# Mutating an antibody Fv against a bacterial reactive intermediate/imine deaminase

The target was a bacterial reactive intermediate/imine deaminase: MSHHRETVTAVGAPEAAGPYSHAVQAGGLIFLSGQTPVDPETRKLVEGDIGARTRRCLDNLGIVAAAAGATLEHDAVRCGIYVTDIATFKDVNAAYGCYFGDTPPARSTIGVASLPLGADIEIDAILAVPER

The starting antibody Fv, numbered sequentially along each chain, was: VH: EVQLVQSGAEVKKPGESLKISCKGSGYDFAGYFLGWVRQMPGKGLEWMGDIYPRLSVSYYSEKFKVQVTISADKSISTAYLQWSSLKASDTAMYYCARRSRGRHSPLEYWGQGTLVTVSS VL: DIVMTQTPLSLSVTPGQPASISCRSSQSVVRSNGNTYLHWYLQKPGQSPQLLIYEASNRAEGVPDRFSGSGSGTDFTLKISRVEAEDVGVYYCMQTRNIQATFGQGTKVEIK

In silico complex, binder last:
């Protein structure tokens, strides 16, 4: 069994702002770094409501998934959702739910003190490597 | 039943623009990678690029990166291959084909091909 | 780019006899998950290519069991145990290990 790991760099996703990769593939899984709702072209947090920012996080993860040869909506097995205000939970769920159909990944949603860039939401994911 | 139906044959002159299409049915069009493959007359197959329609993310062969544009309109389940200025060397059969899953998966379902002839 | 080299480029086979086509990659086509990203296609005269074998050894849906794939790392073989008239065409191997997917140059199979 291989112990090798492979890093993924996603052109078109927000640049990594520190010592991390967009994703790492190992052991039949793909581990995606957390994404804030940064627009990769403007390099700024998108405006609008928390639903719009949730969708931007998921779109950023989707770009990374595509670079890894997978898709977020079909291959995600786990997502972590980190918010600075847990009271936004319902609005986050509404936007998140539209992204995943009848078989959503496993999930944690937690409130945190702060996030990078002053963001109010960040999302990460683990994907299964698509096999067929 | 997954089907990919391509637009009809084209006869063009050098310097003209062209946009050919591939319409997918029988599956969630936006959720699968769709690729384009060129076959010059009497030659082998060449992968040109893929698109993931949900996010309009395209991946190009380095050979074709500046020669063509790959796009999609997911509202009508259609992908496109486009030239801004055709050359005689673009004369070829062009296939669209859907990946079975991710971008490392095989091209499982193929369109019927679109013959493009570019001549004076 | 990973260069895919097929041998032979042309093969003339008596009906009912076996045929074997080799595909060699310039680099390993195995990823860290252990999967082998090597596939085989047949393009019959006047038709679109069709998938025969995926991930080195798995037959695609509807492909007869006289077709088999084997190999590892950089060396792969497609075998036809008993060639039939409908097997005529050009066979291609393809790697999808990298973003820059590449095909072999093709092996034309004809009936004697």
């Amino acid at each position: 069994m291989s112990h090798h790991r492979e890093t993924v760099t996603a052109v078109g996703a927000p640049e990594a702002a520190g010592p991390y990769s967009h994703a790492v593939q190992a052991g039949g899984l793909i581990f995606l770094s957390g994404q804030t709702p940064v627009d990769p072209e403007t390099r700024k947090l998108v405006e609008g409501d928390i639903g719009a920012r949730t969708r931007r996080c998921l779109d950023n993860l989707g770009i990374v998934a595509a670079a890894a040869g997978a898709t977020l909506e079909h291959d995600a097995v786990r997502c972590g959702i980190y918010v600075t205000d847990i009271a936004t939970f319902k609005d986050v769920n509404a936007a998140y739910g539209c992204y995943f159909g009848d078989t959503p990944p496993a999930r944690s949603t937690i409130g945190v003190a702060s996030l990078p860039l002053g963001a109010d939401i960040e999302i990460d994911a683990i994907l299964a490597v698509p096999e067929r | 039943e997954v089907q990919l139906v391509q637009s009809g044959a084209e006869v063009k002159k050098p310097g003209e623009s062209l946009k050919i299409s591939c319409k997918g049915s029988g599956y969630d069009f936006a959720g699968y990678f769709l690729g384009w493959v060129r076959q010059m007359p009497g030659k082998g197959l060449e992968w040109m690029g893929d698109i993931y329609p949900r996010l309009s993310v395209s991946y190009y062969s380095e050979k074709f990166k500046v020669q063509v544009t790959i796009s999609a309109d997911k509202s009508i389940s259609t992908a496109y291959l486009q030239w801004s200025s055709l050359k005689a060397s673009d004369t070829a059969m062009y296939y669209c084909a859907r990946r079975s899953r991710g971008r490392h998966s095989p091209l499982e379902y193929w369109g019927q091909g679109t013959l493009v002839t570019v001549s004076s | 780019d990973i260069v895919m080299t097929q041998t032979p480029l042309s093969l003339s086979v008596t009906p009912g006899q076996p045929a074997s086509i080799s595909c060699r990659s310039s680099q390993s086509v195995v990823r860290s998950n252990g999967n082998t990203y090597l596939h085989w296609y047949l393009q019959k005269p006047g038709q679109s290519p069709q998938l025969l074998i995926y991930e080195a050894s798995n037959r695609a849906e509807g492909v007869p069991d006289r077709f088999s794939g084997s190999g590892s790392g950089t060396d792969f073989t497609l075998k036809i145990s008993r060639v039939e008239a409908e097997d005529v065409g050009v066979y291609y191997c393809m790697q999808t290990r990298n973003i820059q997917a590449t095909f072999g140059q093709g092996t034309k199979v004809e009936i004697k």

Every structure and binding outcome described here was predicted by computation rather than measured.

Step 1. The binder carrying heavy-chain Tyr59Phe and light-chain Arg31Met was predicted to outperform its parent, the starting design. In CDR-H2, Phe59 still lay against target Ala66 and Ala67, a helical patch suited to a nonpolar ring, but lost tyrosine's hydrogen bond to the Ala67 backbone. In CDR-L1, Met31 traded a salt bridge with target Glu6 and a hydrogen bond to target Gln25 for packing against Gln25. Heavy-chain Tyr32 also lost contact with target His74. These losses did not explain the gain, and neither mutation could be credited alone. Both were carried forward.

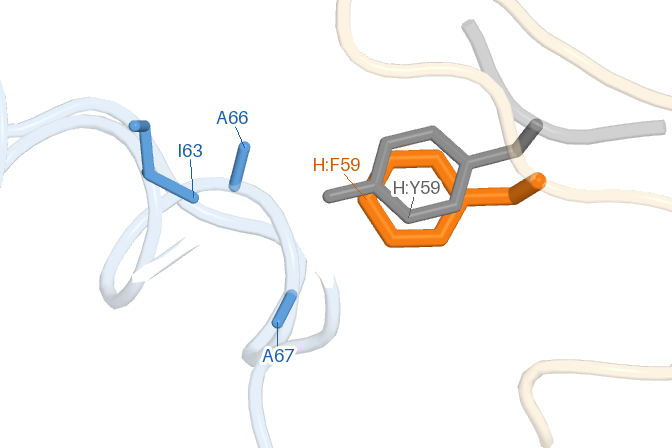
Heavy-chain Tyr59Phe beside target Ile63, Ala66 and Ala67, with the old side chain gray, the new one orange and target residues blue. Throughout, dashed lines are the polar contacts of just the one model drawn; only those that persist from model to model count as bonds in the text.

Step 2. Following heavy-chain Arg101Ser, the target was expected to be bound far worse than by the parent. This CDR-H3 arginine had formed a salt bridge with target Asp75 and rested against target Pro130. The variant could not be placed reliably, probably because serine lacked both the charge and the reach for those contacts. Arg101 stayed.

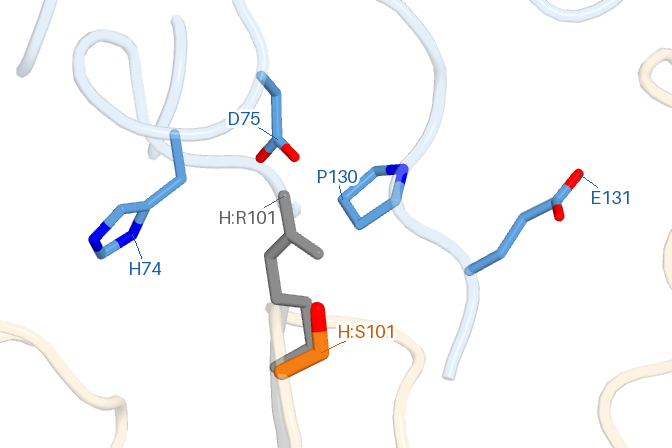
Heavy-chain Arg101Ser, overlaid on the parent's pose, with target His74, Asp75, Pro130 and Glu131.

Step 3. Per the model, heavy-chain Ser100Gly moved binding upward from the parent. The CDR-H3 serine had packed against and hydrogen-bonded to target Arg132. Glycine made no lasting contact, but neighboring heavy-chain Arg101 gained packing against target His74. A more flexible backbone may have let that arginine settle better. This variant became the parent.

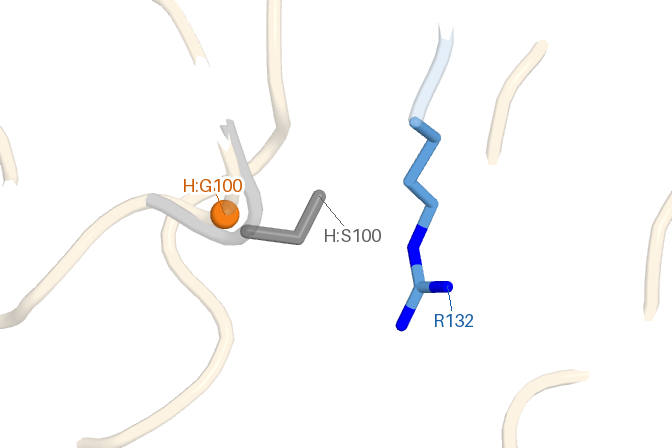
Heavy-chain Ser100Gly near target Arg132.

Step 4. Light-chain Ala60Leu seemed to help predicted binding. Alanine at this CDR-L2 position had made no consistent contact, and the longer leucine only grazed target Arg132, too little to explain the gain with any confidence. The mutation was kept.

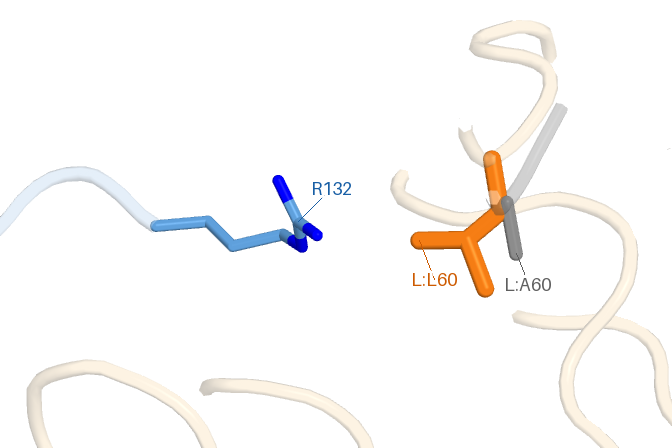
Light-chain Ala60Leu near target Arg132.

Step 5. The binder carrying light-chain Asn35Arg roughly matched the parent in modelled binding. Unlike asparagine, arginine reached from CDR-L1 to hydrogen-bond with the backbone of target Pro130. Hydrogen bonds also appeared from heavy-chain Arg101 to target His74 and from light-chain Ser32 to target Glu6, while light-chain Met31 left target Gln25. The added polar contacts brought no net benefit, perhaps because they displaced equally good bonds to water. The parent was retained.

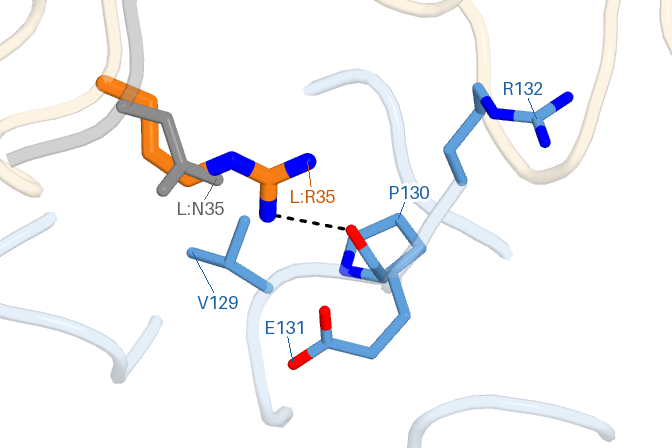
Light-chain Asn35Arg with target Val129, Pro130, Glu131 and Arg132.

Step 6. Following heavy-chain Phe33Tyr and Tyr52Arg, predicted binding was far worse than the parent's. Phe33 in CDR-H1 had contacted target Ala66, while Tyr52 in CDR-H2 had leaned on target Thr71 and hydrogen-bonded to target Glu73. Although arginine might seem a natural partner for that glutamate, no trustworthy complex emerged. The added hydroxyl, the lost ring or both could have been responsible. Both mutations were dropped.

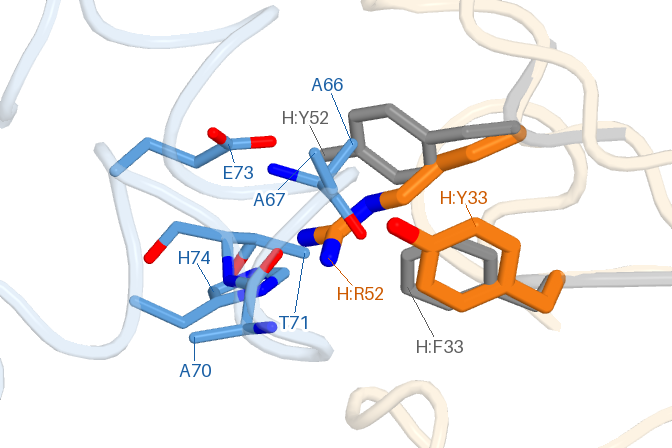
Heavy-chain Phe33Tyr and Tyr52Arg, overlaid on the parent's pose, with target Ala66, Ala67, Ala70, Thr71, Glu73 and His74.

Step 7. In the model, heavy-chain Ser105Ala with light-chain Tyr54Arg moved binding downward. Residue 105 in CDR-H3 still brushed target Arg132, and framework residue 54 still packed against it, but heavy-chain Glu108 lost its salt bridge to the same residue. A new positive charge beside Arg132 may have disturbed that pairing, although the mutations were not tested separately. Neither was kept.

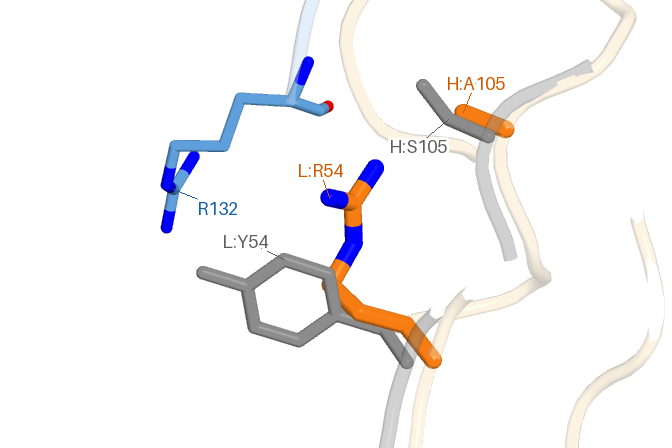
Light-chain Tyr54Arg and heavy-chain Ser105Ala around target Arg132.

Step 8. Heavy-chain Arg103Ser with light-chain Tyr37Pro appeared to hurt computed binding. In CDR-H3, serine preserved the backbone-to-backbone hydrogen bond with target Gly69 but lost arginine's packing there and its hydrogen bonds to the backbone of target Ala66 and Ala67. In CDR-L1, proline gave up a faint contact with target Val129, and light-chain Met31 came away from target Glu6 and Gln25. New contacts evidently did not compensate: heavy-chain His104 met target Gly69, light-chain Ser32 bonded to the target Gly28 backbone, and light-chain Asn33 met target Val129. The pair was discarded.

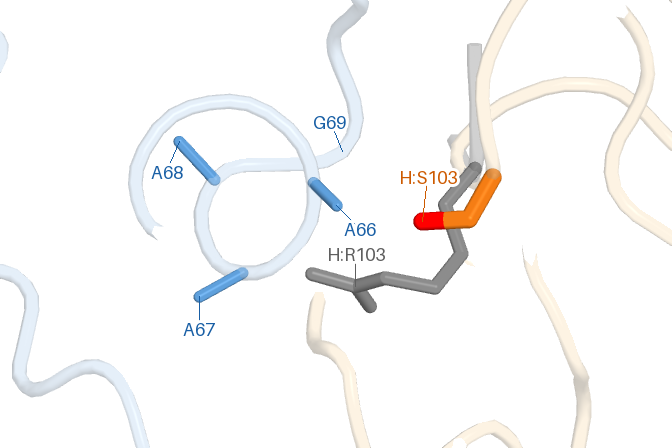
Heavy-chain Arg103Ser with target Ala66, Ala67, Ala68 and Gly69.

Step 9. The binder carrying light-chain Tyr37Val was predicted to bind about as well as the parent. Valine also lost the faint contact with target Val129, and heavy-chain His104 and light-chain Met31 and Ser32 changed contacts as in step 8, with Ser32 additionally touching target Ala26. Tyrosine thus looked dispensable, suggesting that the previous decline came from losing heavy-chain Arg103 or from proline's rigidity. The parent was unchanged.

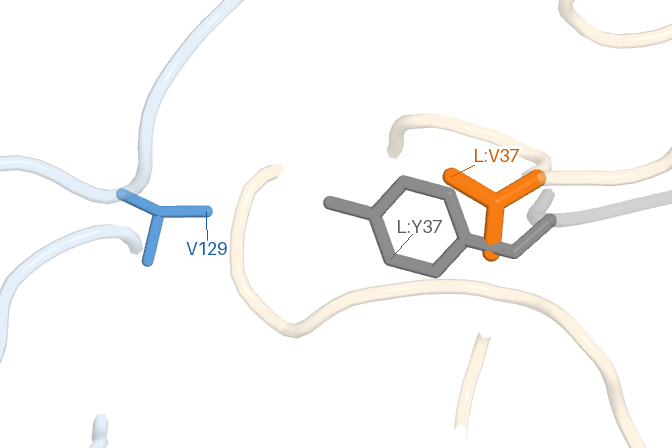
Light-chain Tyr37Val near target Val129.

Step 10. Following heavy-chain Gly102Gln, the target was expected to be bound far more weakly. This CDR-H3 glycine had just skimmed target Gly69 and Pro130, and with glutamine the model found no convincing placement. The loop may have needed glycine's small size or unusual backbone freedom here. Gly102 remained.

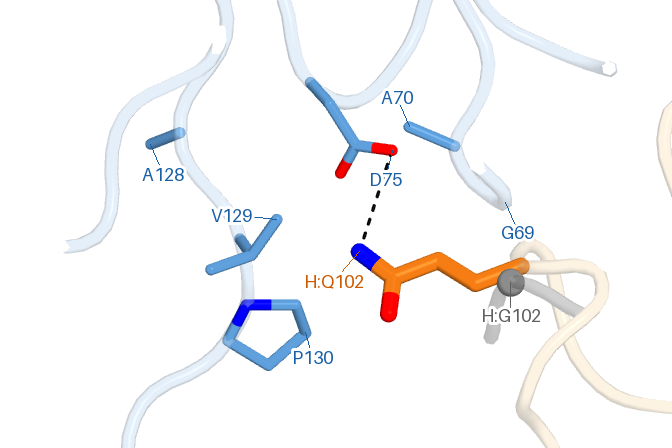
Heavy-chain Gly102Gln among target Gly69, Ala70, Asp75, Ala128, Val129 and Pro130.

Step 11. Per the model, heavy-chain Arg54Lys moved binding neither clearly up nor down. In CDR-H2, lysine still lay against target Glu73 but lacked arginine's salt bridge. It gained contact with target Tyr99, and heavy-chain Arg101 added a hydrogen bond to the target His74 backbone, which may have balanced the loss. The mutation was not adopted.

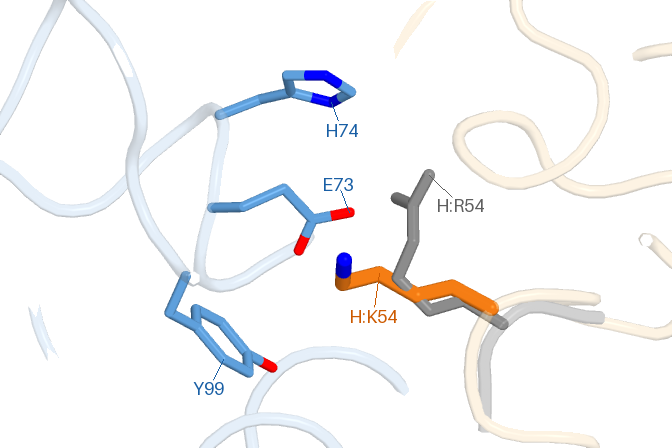
Heavy-chain Arg54Lys with target Glu73, His74 and Tyr99.

Step 12. Heavy-chain Phe59Pro seemed to hurt predicted binding severely. The ring had covered target Ala66 and Ala67, and the variant yielded no dependable pose. Since both tyrosine and phenylalanine had packed there, proline probably removed a useful aromatic surface, distorted the CDR-H2 backbone, or both. Phe59 was retained.

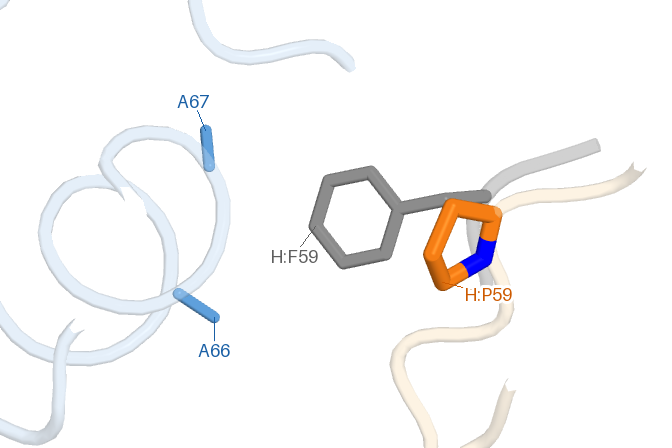
Heavy-chain Phe59Pro beside target Ala66 and Ala67.

Step 13. The binder carrying heavy-chain Arg103Asn fell far short of the parent in modelled binding. Arginine had hydrogen-bonded to the backbone of target Ala66, Ala67 and Gly69, whereas the variant's position on the target was uncertain. Carbonyls exposed at the end of a helix suit a long, positively charged donor, and asparagine was probably too short and neutral to substitute. It was rejected.

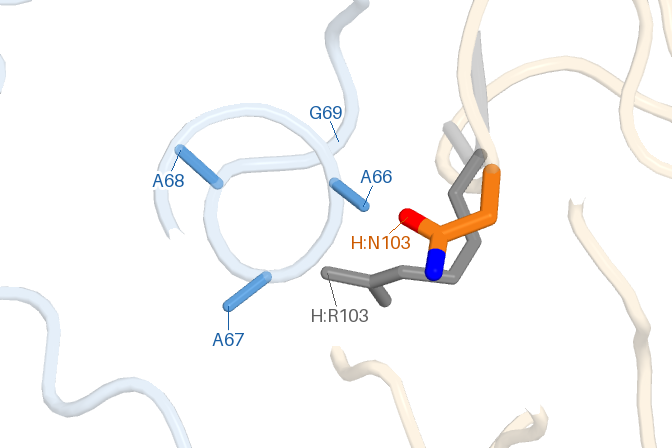
Heavy-chain Arg103Asn with target Ala66, Ala67, Ala68 and Gly69.

Step 14. Following heavy-chain Arg54Lys and Arg103His, computed binding was far worse than the parent's. This time Lys54 kept both the packing and the salt bridge with target Glu73. His103 held on to target Gly69 but lost the hydrogen bonds to target Ala66 and Ala67. Because Arg54Lys alone had been about neutral, histidine was the likelier cause. Neither mutation was carried forward.

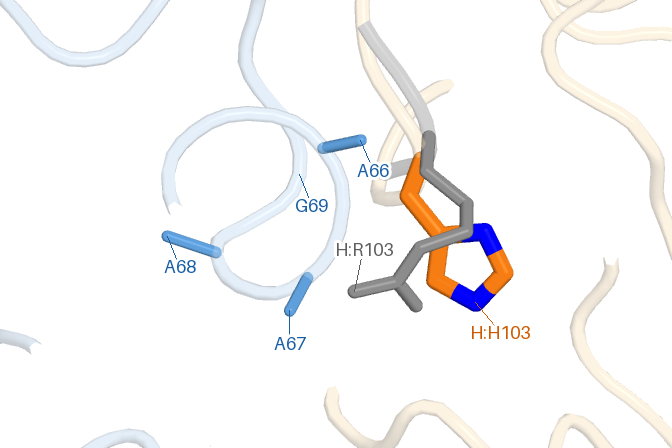
Heavy-chain Arg103His with target Ala66, Ala67, Ala68 and Gly69.

Step 15. According to the model, heavy-chain Leu107Phe with light-chain Ser32Thr moved binding upward. In CDR-L1, threonine kept serine's hydrogen bond to target Gln25, shifted its packing from target His4 to Arg5, Ala26 and Gly27, and added a hydrogen bond to the Gly27 backbone. Its extra methyl group may have improved the fit. Residue 107 in CDR-H3 had no persistent target contact before or after, but an indirect contribution could not be excluded. Both mutations entered the parent.

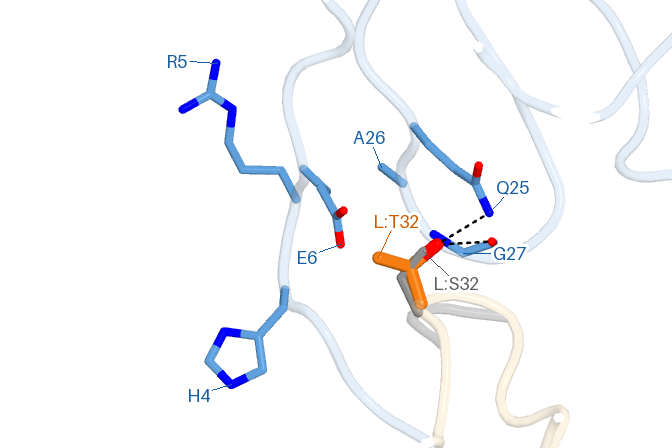
Light-chain Ser32Thr with target His4, Arg5, Glu6, Gln25, Ala26 and Gly27.

Step 16. Heavy-chain Gly102Leu appeared to weaken predicted binding. Where glycine had only grazed the target, leucine packed against target Ala70 and Val129. Heavy-chain His104 also gained contact with target Gly69 and a hydrogen bond to the target Ala68 backbone, but light-chain Thr32 lost its bond to target Gln25. As with glutamine, a larger residue may have strained the loop or shifted the binder. The mutation was dropped.

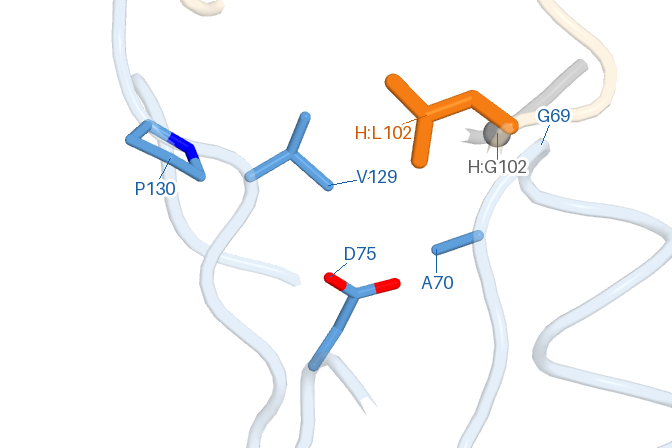
Heavy-chain Gly102Leu among target Gly69, Ala70, Asp75, Val129 and Pro130.

The best design came from step 15 and combined heavy-chain Tyr59Phe, Ser100Gly and Leu107Phe with light-chain Arg31Met, Ser32Thr and Ala60Leu. It had a confidently modelled interface and was predicted to bind far better than the starting design.

Its sequence was: VH: EVQLVQSGAEVKKPGESLKISCKGSGYDFAGYFLGWVRQMPGKGLEWMGDIYPRLSVSFYSEKFKVQVTISADKSISTAYLQWSSLKASDTAMYYCARRGRGRHSPFEYWGQGTLVTVSS VL: DIVMTQTPLSLSVTPGQPASISCRSSQSVVMTNGNTYLHWYLQKPGQSPQLLIYEASNRLEGVPDRFSGSGSGTDFTLKISRVEAEDVGVYYCMQTRNIQATFGQGTKVEIK

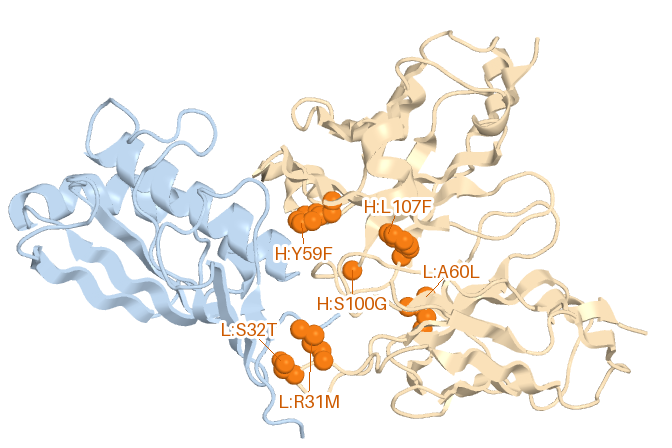
The whole final complex, with the target pale blue, the binder pale orange and side chains that differ from the start as orange spheres.

Against this target, the predictions favored a CDR-H3 with heavy-chain Arg101 paired with target Asp75 and heavy-chain Arg103 bonded to the backbone of target Ala66, Ala67 and Gly69, with glycines at heavy-chain positions 100 and 102. They favored aromatic rings at heavy-chain positions 33 and 59 over the target's helical alanines, alongside heavy-chain Leu55 on the same helix. Target Glu73 was met by heavy-chain Tyr52 and by either arginine or lysine at heavy-chain position 54, and target Arg132 by heavy-chain Glu108 and light-chain Tyr54. Light-chain Met31 and Thr32 fitted around target Gln25, while light-chain Arg97 paired with target Glu6. Several of these preferences rested only on paired mutations or on modelled contacts.

The predictions disfavored shortening either of those CDR-H3 arginines, adding bulk at heavy-chain position 102 and placing proline at heavy-chain position 59. Less certainly, they disfavored replacing heavy-chain Tyr52 or light-chain Tyr54 with arginine. Extra contacts alone did not reliably improve predicted binding.